The target was a DUF1349 domain-containing protein from Thermotogae; the sequence used here may be only one domain of it.

Target sequence: MQLSSFGEGTIKHFTWLNEPKRWELQDGNLIVESEESTDFWQRTHYGFRNDNGHFLFVPLMEDFSFVLGAKFFPVNQYDQAGVMVRVSPSCWLKSSIEFEGSAPSKLGAVVTNSGYSDWSTQDVSCETRSLRVKVDRKGSDYSVFAWQDEWVQLRLARLIEDDCKLPVMVGAYCCSPRGSGYRVVFDEISLNCR

The site lay mostly on the target's strands and their connecting loops. Its greasy part comprised L17, F57, P59, L60, M61, P89, L166, P167 and M169. Polar and charged residues, among them T15, R86, E161, D163 and K165, were interspersed, and exposed backbone offered further hydrogen-bonding positions.

The binder was a minibinder of 84 residues, with helices 1 and 4 facing the target.

Starting binder sequence: GKKFKPIAMKLFYVLFESAKKNGGKADPEEVVKKISEELKDDEAIKRLRKKIKEFKENGYDVNDFMDLYEVLREFMKEVIEEEQ

The predicted pose of the binder on its target:
């Protein structure tokens, strides 16, 4: 499968997990209003389990390179948007910029294996309103990059439930864990299967 | 040759379409019926129904999209492994 937009002819290949009440397509862009009290997190540090974030995905069997770009308009601390690769509720990765208010925003990746989330972060300007991330799949191993004037590797990780015999889900996600919601525009998508 | 691996995507799309049709929930009987039409293998379908029952008995809500996805994933994992 090869994708280059969220256009009307390609949106039919996508499925929503936790479909938001308001989303639309405009000129090949995906516009989403993230709903309040939504998150993807499993246990680590906080103890809670949340699996109600918004995730628009395609299923894939192949190795791939997936690029996602977004402009986002965060309102509250923890508002976040980015890419997700998902095998199961207990096994997934997400990569995003997470808004922290006046403190630096967190650019990073969360890897969840066996129902325990593991988050690596780095600081970026709290004024950052765009994200461009790439996820490369090779077997069960995933490389995550963010664009910072060049592709900078954020993480390399294995998704332990990915046995390369069943589909994995890849796509765009957003959530507002402690907010009342916010708006994001996913304005770039590139999927190249190998 | 091997039967289940080549059709895995098609079977998962049955589930995804059921979720779209039913507002993010799944209908296990509808899903099993459509998978049966694709597999045409009564013994495989008996195993799938057994897996659904096992998950229900262990507290899963098989009308939930992700819980039924887990059932299908575990079922498919087993049958594909047996073919190798």
């Amino acid at each position: 499968m090869q994708l280059s937009s969220f256009g009307e002819g390609t949106i039919k290949h996508f499925t929503w997990l936790n479909e938001p009440k308001r989303w639309e397509l405009q000129d090949g862009n995906l516009i989403v209003e993230s709903e309040e009290s939504t998150d993807f997190w499993q246990r680590t540090h906080y103890g809670f389990r949340n699996d109600n974030g918004h995730f628009l995905f395609v299923p894939l069997m192949e190795d791939f390179s997936f690029v996602l770009g977004a402009k986002f308009f965060p309102v509250n601390q923890y508002d976040q948007a980015g890419v997700m690769v998902r095998v199961s509720p207990s096994c997934w990765l997400k990569s995003s910029i997470e808004f922290e208010g006046s403190a630096p925003s967190k650019l990073g990746a969360v890897v969840t294996n066996s129902g325990y989330s593991d988050w690596s972060t780095q600081d970026v300007s709290c004024e950052t309103r765009s994200l461009r991330v790439k996820v490369d799949r090779k077997g069960s191993d995933y490389s995550v990059f963010a664009w910072q004037d060049e592709w900078v590797q954020l993480r390399l990780a294995r998704l332990i439930e990915d046995d390369c015999k069943l589909p994995v889900m890849v796509g765009a996600y957003c959530c507002s864990p402690r907010g009342s919601g916010y708006r994001v525009v996913f304005d770039e998508i590139s999927l190249n299967c190998r | 040759g091997k039967k289940f691996k080549p059709i895995a995507m098609k079977l998962f799309y049955v589930l995804f379409e059921s979720a779209k049709k039913n507002g993010g929930k799944a209908d296990p009987e509808e899903v099993v019926k459509k998978i049966s039409e694709e597999l045409k293998d009564d013994e495989a379908i008996k195993r799938l129904r057994k897996k659904i029952k096992e998950f229900k008995e262990n507290g899963y809500d098989v009308n939930d999209f992700m819980d039924l996805y887990e059932v299908l994933r575990e079922f498919m994992k087993e049958v594909i492994e047996e073919e190798q």

In the starting model, M9, F12, Y13 and F16 on helix 1 lay against the target's greasy patches, while K20 hydrogen-bonded to the backbone of K12 and F14. On helix 4, F65 and M66 covered L17, Y69 and R73 hydrogen-bonded to the backbone of V87 and E161, and M76, K77 and I80 lined L166 and K165. Structures and outcomes alike were computed by a prediction model; nobody measured binding. Each step below was compared with the parent, meaning the best design so far.

The first step made the replacement A19S, on helix 1. Under A19S, the predicted affinity of this binder did not move, and the parent was retained. Neither alanine nor serine had a steady contact with the target. The small added hydroxyl probably mattered little because it had no target partner. Slight shifts elsewhere, including loss of the contact between the binder's F16 and the target's M169, came with no predicted net effect.

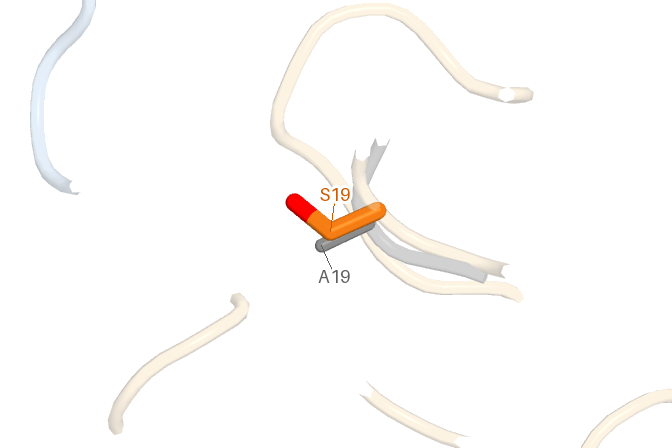
Close-up of A19S, with the old side chain gray and the new one orange; no target residue is close enough to be drawn. The close-ups each come from a single predicted structure, whose polar contacts are dashed; the text counts only contacts that most of the models share.

The second step made the replacement K20R, also on helix 1. Predicted engagement of the target by the K20R variant intensified plainly, and R20 was carried forward into a new parent. K20 had hydrogen-bonded to the backbone of K12 and F14 and rested against T15. R20 kept the contact with T15 and hydrogen-bonded to it instead. Arginine keeps the positive charge and brings a larger polar group, which may suit this edge, although the contacts alone do not fully explain the gain.

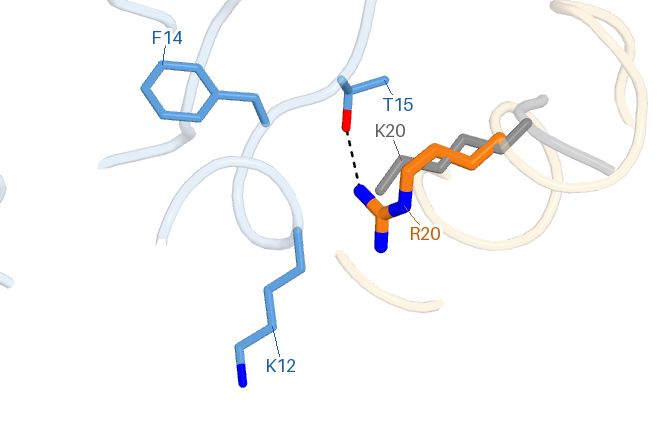
Close-up of K20R beside the target's K12, F14 and T15.

The third step joined two replacements, K5R + E70M, the first in the loop before helix 1 and the second on helix 4. Carrying K5R + E70M, the binder was predicted to attach to the target more firmly, a plain gain, and both entered the new parent. K5 had made no steady contact; R5 hydrogen-bonded to the backbone of C164 and lay along K165. E70 had rested on P89, whereas M70 covered both S88 and P89. A plausible reason is that an uncharged, greasy side chain suits the proline better than a carboxylate does. The two were made together, so the gain cannot be divided between them.

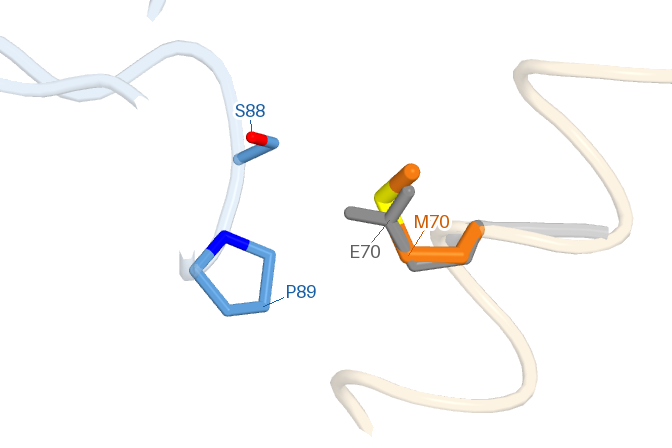
Close-up of E70M beside the target's S88 and P89.

The fourth step joined E54K + K56E, both on helix 3. Under E54K + K56E, the predicted affinity of this binder did not move, and the parent stayed as it was. None of the four side chains, old or new, had a steady contact with the target. The pair exchanged a negative and a positive charge, leaving the binder's net charge unaltered, and this probably went unnoticed so far from the interface.

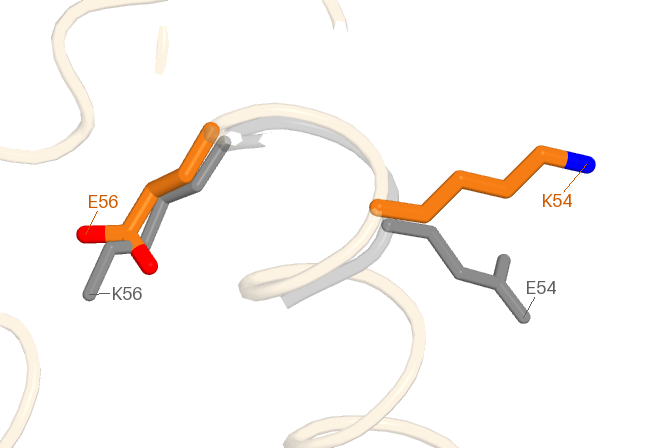
Close-up of E54K + K56E; no target residue is close enough to be drawn.

The fifth step joined M66A + K77V, both on helix 4. Predicted engagement of the target by the M66A + K77V variant waned severely, and neither replacement was kept. M66 had covered L17 and P89; A66 only grazed L17. K77 had lain along L166, which V77 scarcely reached. Both new side chains are shorter, so lost greasy contact is the likely reason, but this step could not say which position cost more.

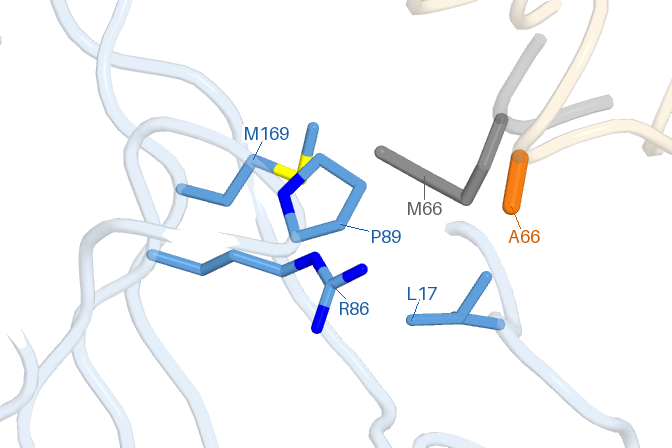
Close-up of M66A beside the target's L17, R86, P89 and M169.

The sixth step joined Y13R + F65Y, on helices 1 and 4. Carrying Y13R + F65Y, the binder was predicted to attach to the target with equal firmness, and the parent was retained. Y13 had rested on P59, while R13 made only a marginal contact with M1. F65 had covered L17 and F57; Y65 kept L17, lost F57, and hydrogen-bonded to the backbone of W16 and L17. The new polar contacts may have offset the lost greasy ones, though the pairing leaves each replacement's own effect unknown.

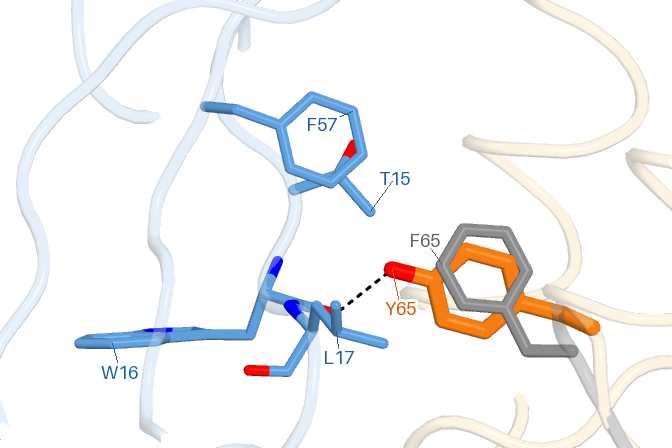
Close-up of F65Y beside the target's T15, W16, L17 and F57.

The seventh step joined R20H + F65Y, again on helices 1 and 4. Under R20H + F65Y, the predicted affinity of this binder moved sharply downward, and the parent stayed in place. R20 had hydrogen-bonded to T15, and F65 had covered L17 and F57. For the variant, the model could not place either new side chain with confidence, so no contacts can be compared. F65Y had been tolerated alongside Y13R, which casts suspicion on R20H; histidine is smaller than arginine and often uncharged. That remains an inference, since R20H was not tried alone.

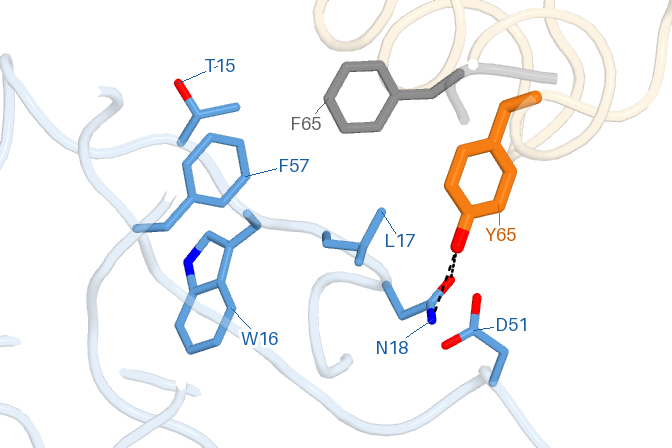
Close-up of F65Y beside the target's T15, W16, L17, N18, D51 and F57.

The eighth step made the single replacement F65L, on helix 4. Predicted engagement of the target by the F65L variant persisted unchanged, and F65 remained in the parent. The phenylalanine had covered L17 and F57; the leucine only brushed T15 and W16. Leucine is still greasy, which may be why it was tolerated, but the contacts alone would have suggested a loss and do not explain the result.

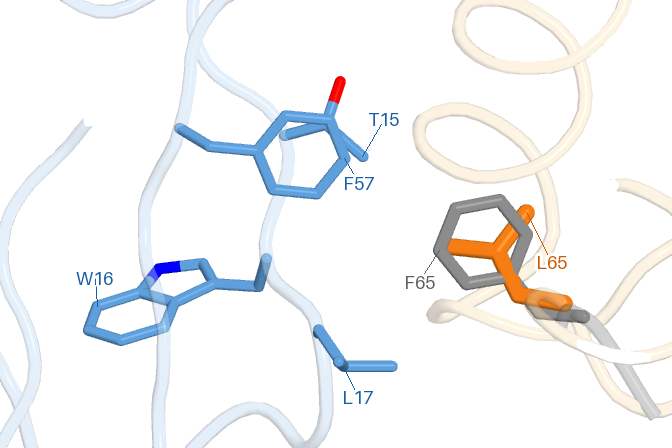
Close-up of F65L beside the target's T15, W16, L17 and F57.

The ninth step made the replacement K33E, on helix 2. Carrying K33E, the binder was predicted to attach to the target with equal firmness, and the parent was unaltered. Neither the lysine nor the glutamate had a steady contact with the target. Even a reversal of charge probably had little effect here because no target residue was near enough to respond to it.

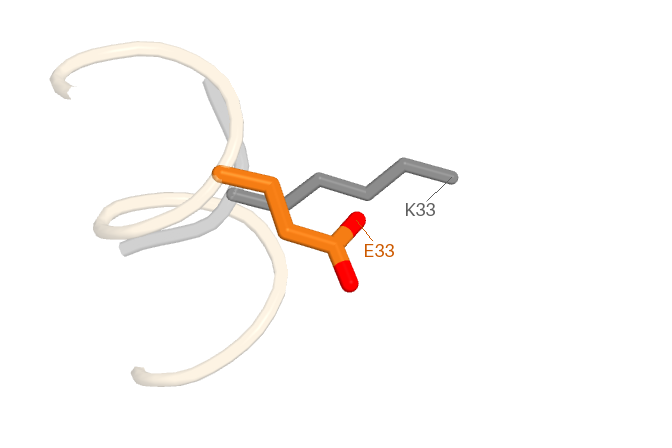
Close-up of K33E; no target residue is close enough to be drawn.

The tenth step made the replacement A8V, near the start of helix 1. Under A8V, the predicted affinity of this binder did not move, and A8 stayed in the parent. A8 had merely grazed L166, whereas V8 rested on both M61 and L166. Meanwhile M9 lost its contact with L60, and M76 lost its contact with L166. The larger greasy side chain may simply have traded new contacts for old ones nearby.

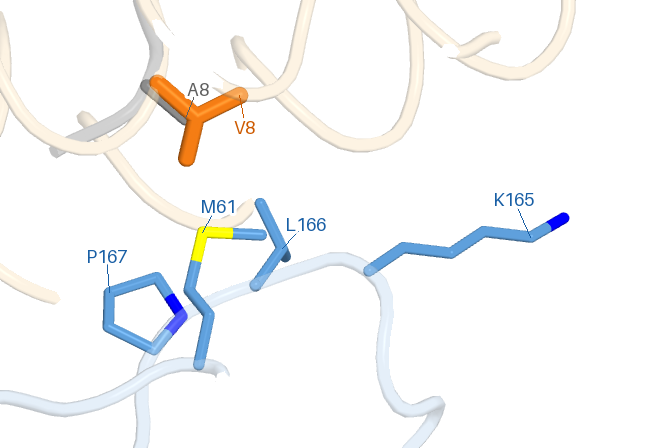
Close-up of A8V beside the target's M61, K165, L166 and P167.

The eleventh step joined R5Y + M70H, in the first loop and on helix 4. Predicted engagement of the target by the R5Y + M70H variant waned severely, and the parent kept R5 and M70. R5 had hydrogen-bonded to the backbone of C164 and lain along K165; Y5 rested on M61 instead. M70 had covered S88 and P89, while H70 held no steady contact. The loss of a hydrogen bond at one position and greasy cover at the other probably contributed, in proportions this step cannot give.

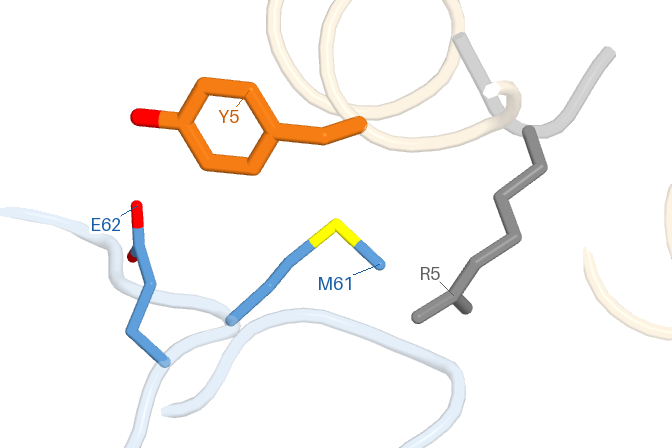
Close-up of R5Y, with the old binder laid onto the new pose, beside the target's M61 and E62.

The twelfth step made the single replacement M66S, on helix 4. Carrying M66S, the binder was predicted to attach to the target far less firmly, and M66 was retained. The methionine had covered L17 and P89; the serine only grazed L17 and R86. M9 also lost L60 and F16 lost M169, while I80 gained L166. A short, polar side chain probably cannot replace methionine's greasy cover. Here position 66 was altered alone, so the large predicted loss belongs to this replacement.

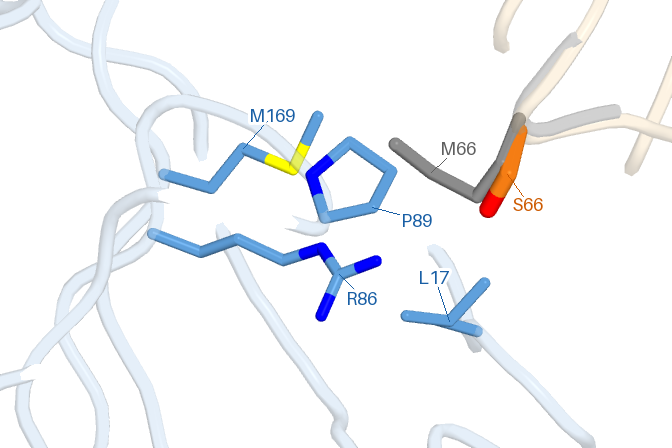
Close-up of M66S beside the target's L17, R86, P89 and M169.

The thirteenth step joined R20E + M66T, on helices 1 and 4. Under R20E + M66T, the predicted affinity of this binder moved far downward, and the parent stayed as it was. R20 had hydrogen-bonded to T15; E20, with its charge reversed, had no steady contact. T66 still rested on P89 but no longer covered L17. The smaller, more polar threonine probably gave poorer cover than methionine, but any separate cost of R20E cannot be read from the pair.

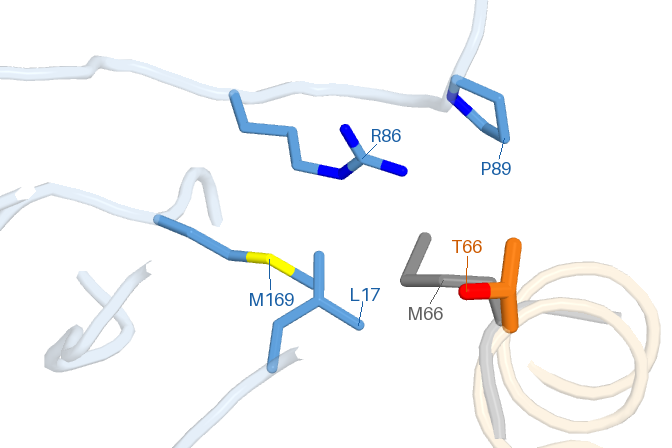
Close-up of M66T beside the target's L17, R86, P89 and M169.

The fourteenth step made the replacement E43D, on helix 3. Predicted engagement of the target by the E43D variant persisted unchanged, and the parent was retained. Neither acid had a steady contact with the target, although F65 gained one with T15. Aspartate keeps the negative charge and is only slightly shorter, so little effect would be expected away from the interface.

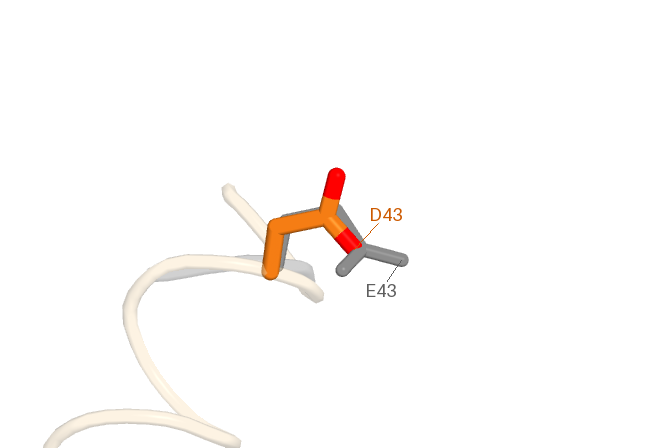
Close-up of E43D; no target residue is close enough to be drawn.

The fifteenth step made the replacement Q84E, at the binder's C-terminal end. Carrying Q84E, the binder was predicted to attach to the target with equal firmness, and Q84 stayed. The glutamine had only grazed K165; the glutamate rested against it and formed a salt bridge. Opposite charges explain the new contact, but the contacts do not show why it brought no predicted gain.

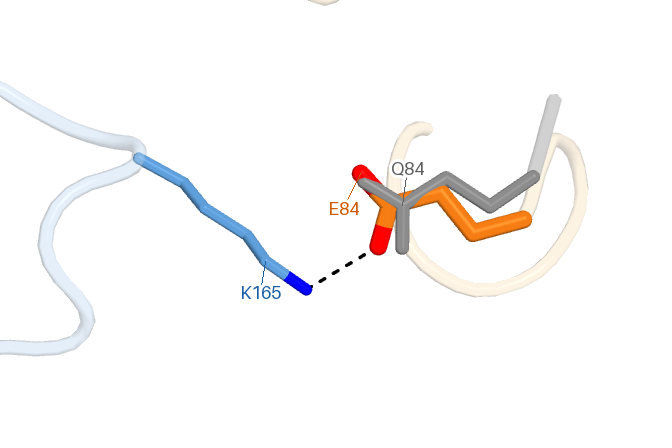
Close-up of Q84E beside the target's K165.

The best design overall was therefore the parent formed at the third step, carrying K20R, K5R and E70M. It was predicted to bind plainly better than the starting binder.

Final binder sequence: GKKFRPIAMKLFYVLFESARKNGGKADPEEVVKKISEELKDDEAIKRLRKKIKEFKENGYDVNDFMDLYMVLREFMKEVIEEEQ

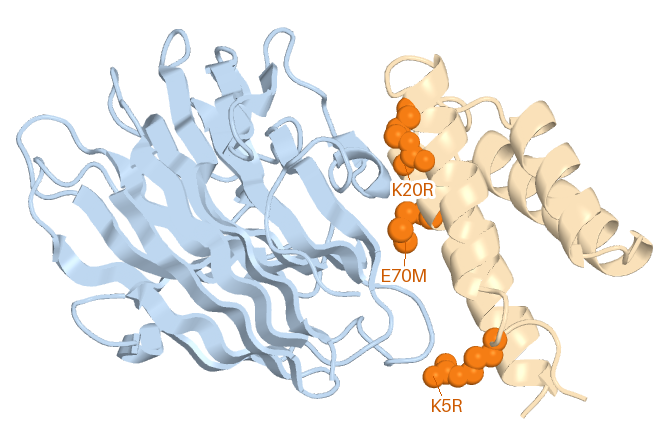
The whole final complex, with the target pale blue, the binder pale orange and the side chains that differ from the start shown as orange spheres.

Taken together, the predictions favored a binder that laid greasy side chains from two helices over this target and placed polar ones at the edges. Position 66 was the clearest requirement: it needed a long, greasy side chain such as methionine over L17 and P89. Serine alone was predicted to be very costly, and alanine and threonine fared as badly in pairs. Position 65 was more forgiving, accepting leucine alone and tyrosine in one pair. At position 20, arginine was favored over lysine, with a hydrogen bond to T15; histidine and glutamate appeared only in pairs that fared far worse, so they are best avoided, with that doubt attached. Arginine at 5, near C164 and K165, and methionine at 70, over S88 and P89, were favored together, and replacing both was predicted to be very costly, but their separate shares remain unknown. M9, F12, F16, Y69, R73 and M76 also held the modelled interface but were never varied, so keeping them is the cautious choice. Replacements without steady target contact, at 19, 33, 43, 54 and 56, brought no predicted change. Nor did added contacts guarantee a gain, as A8V and Q84E showed.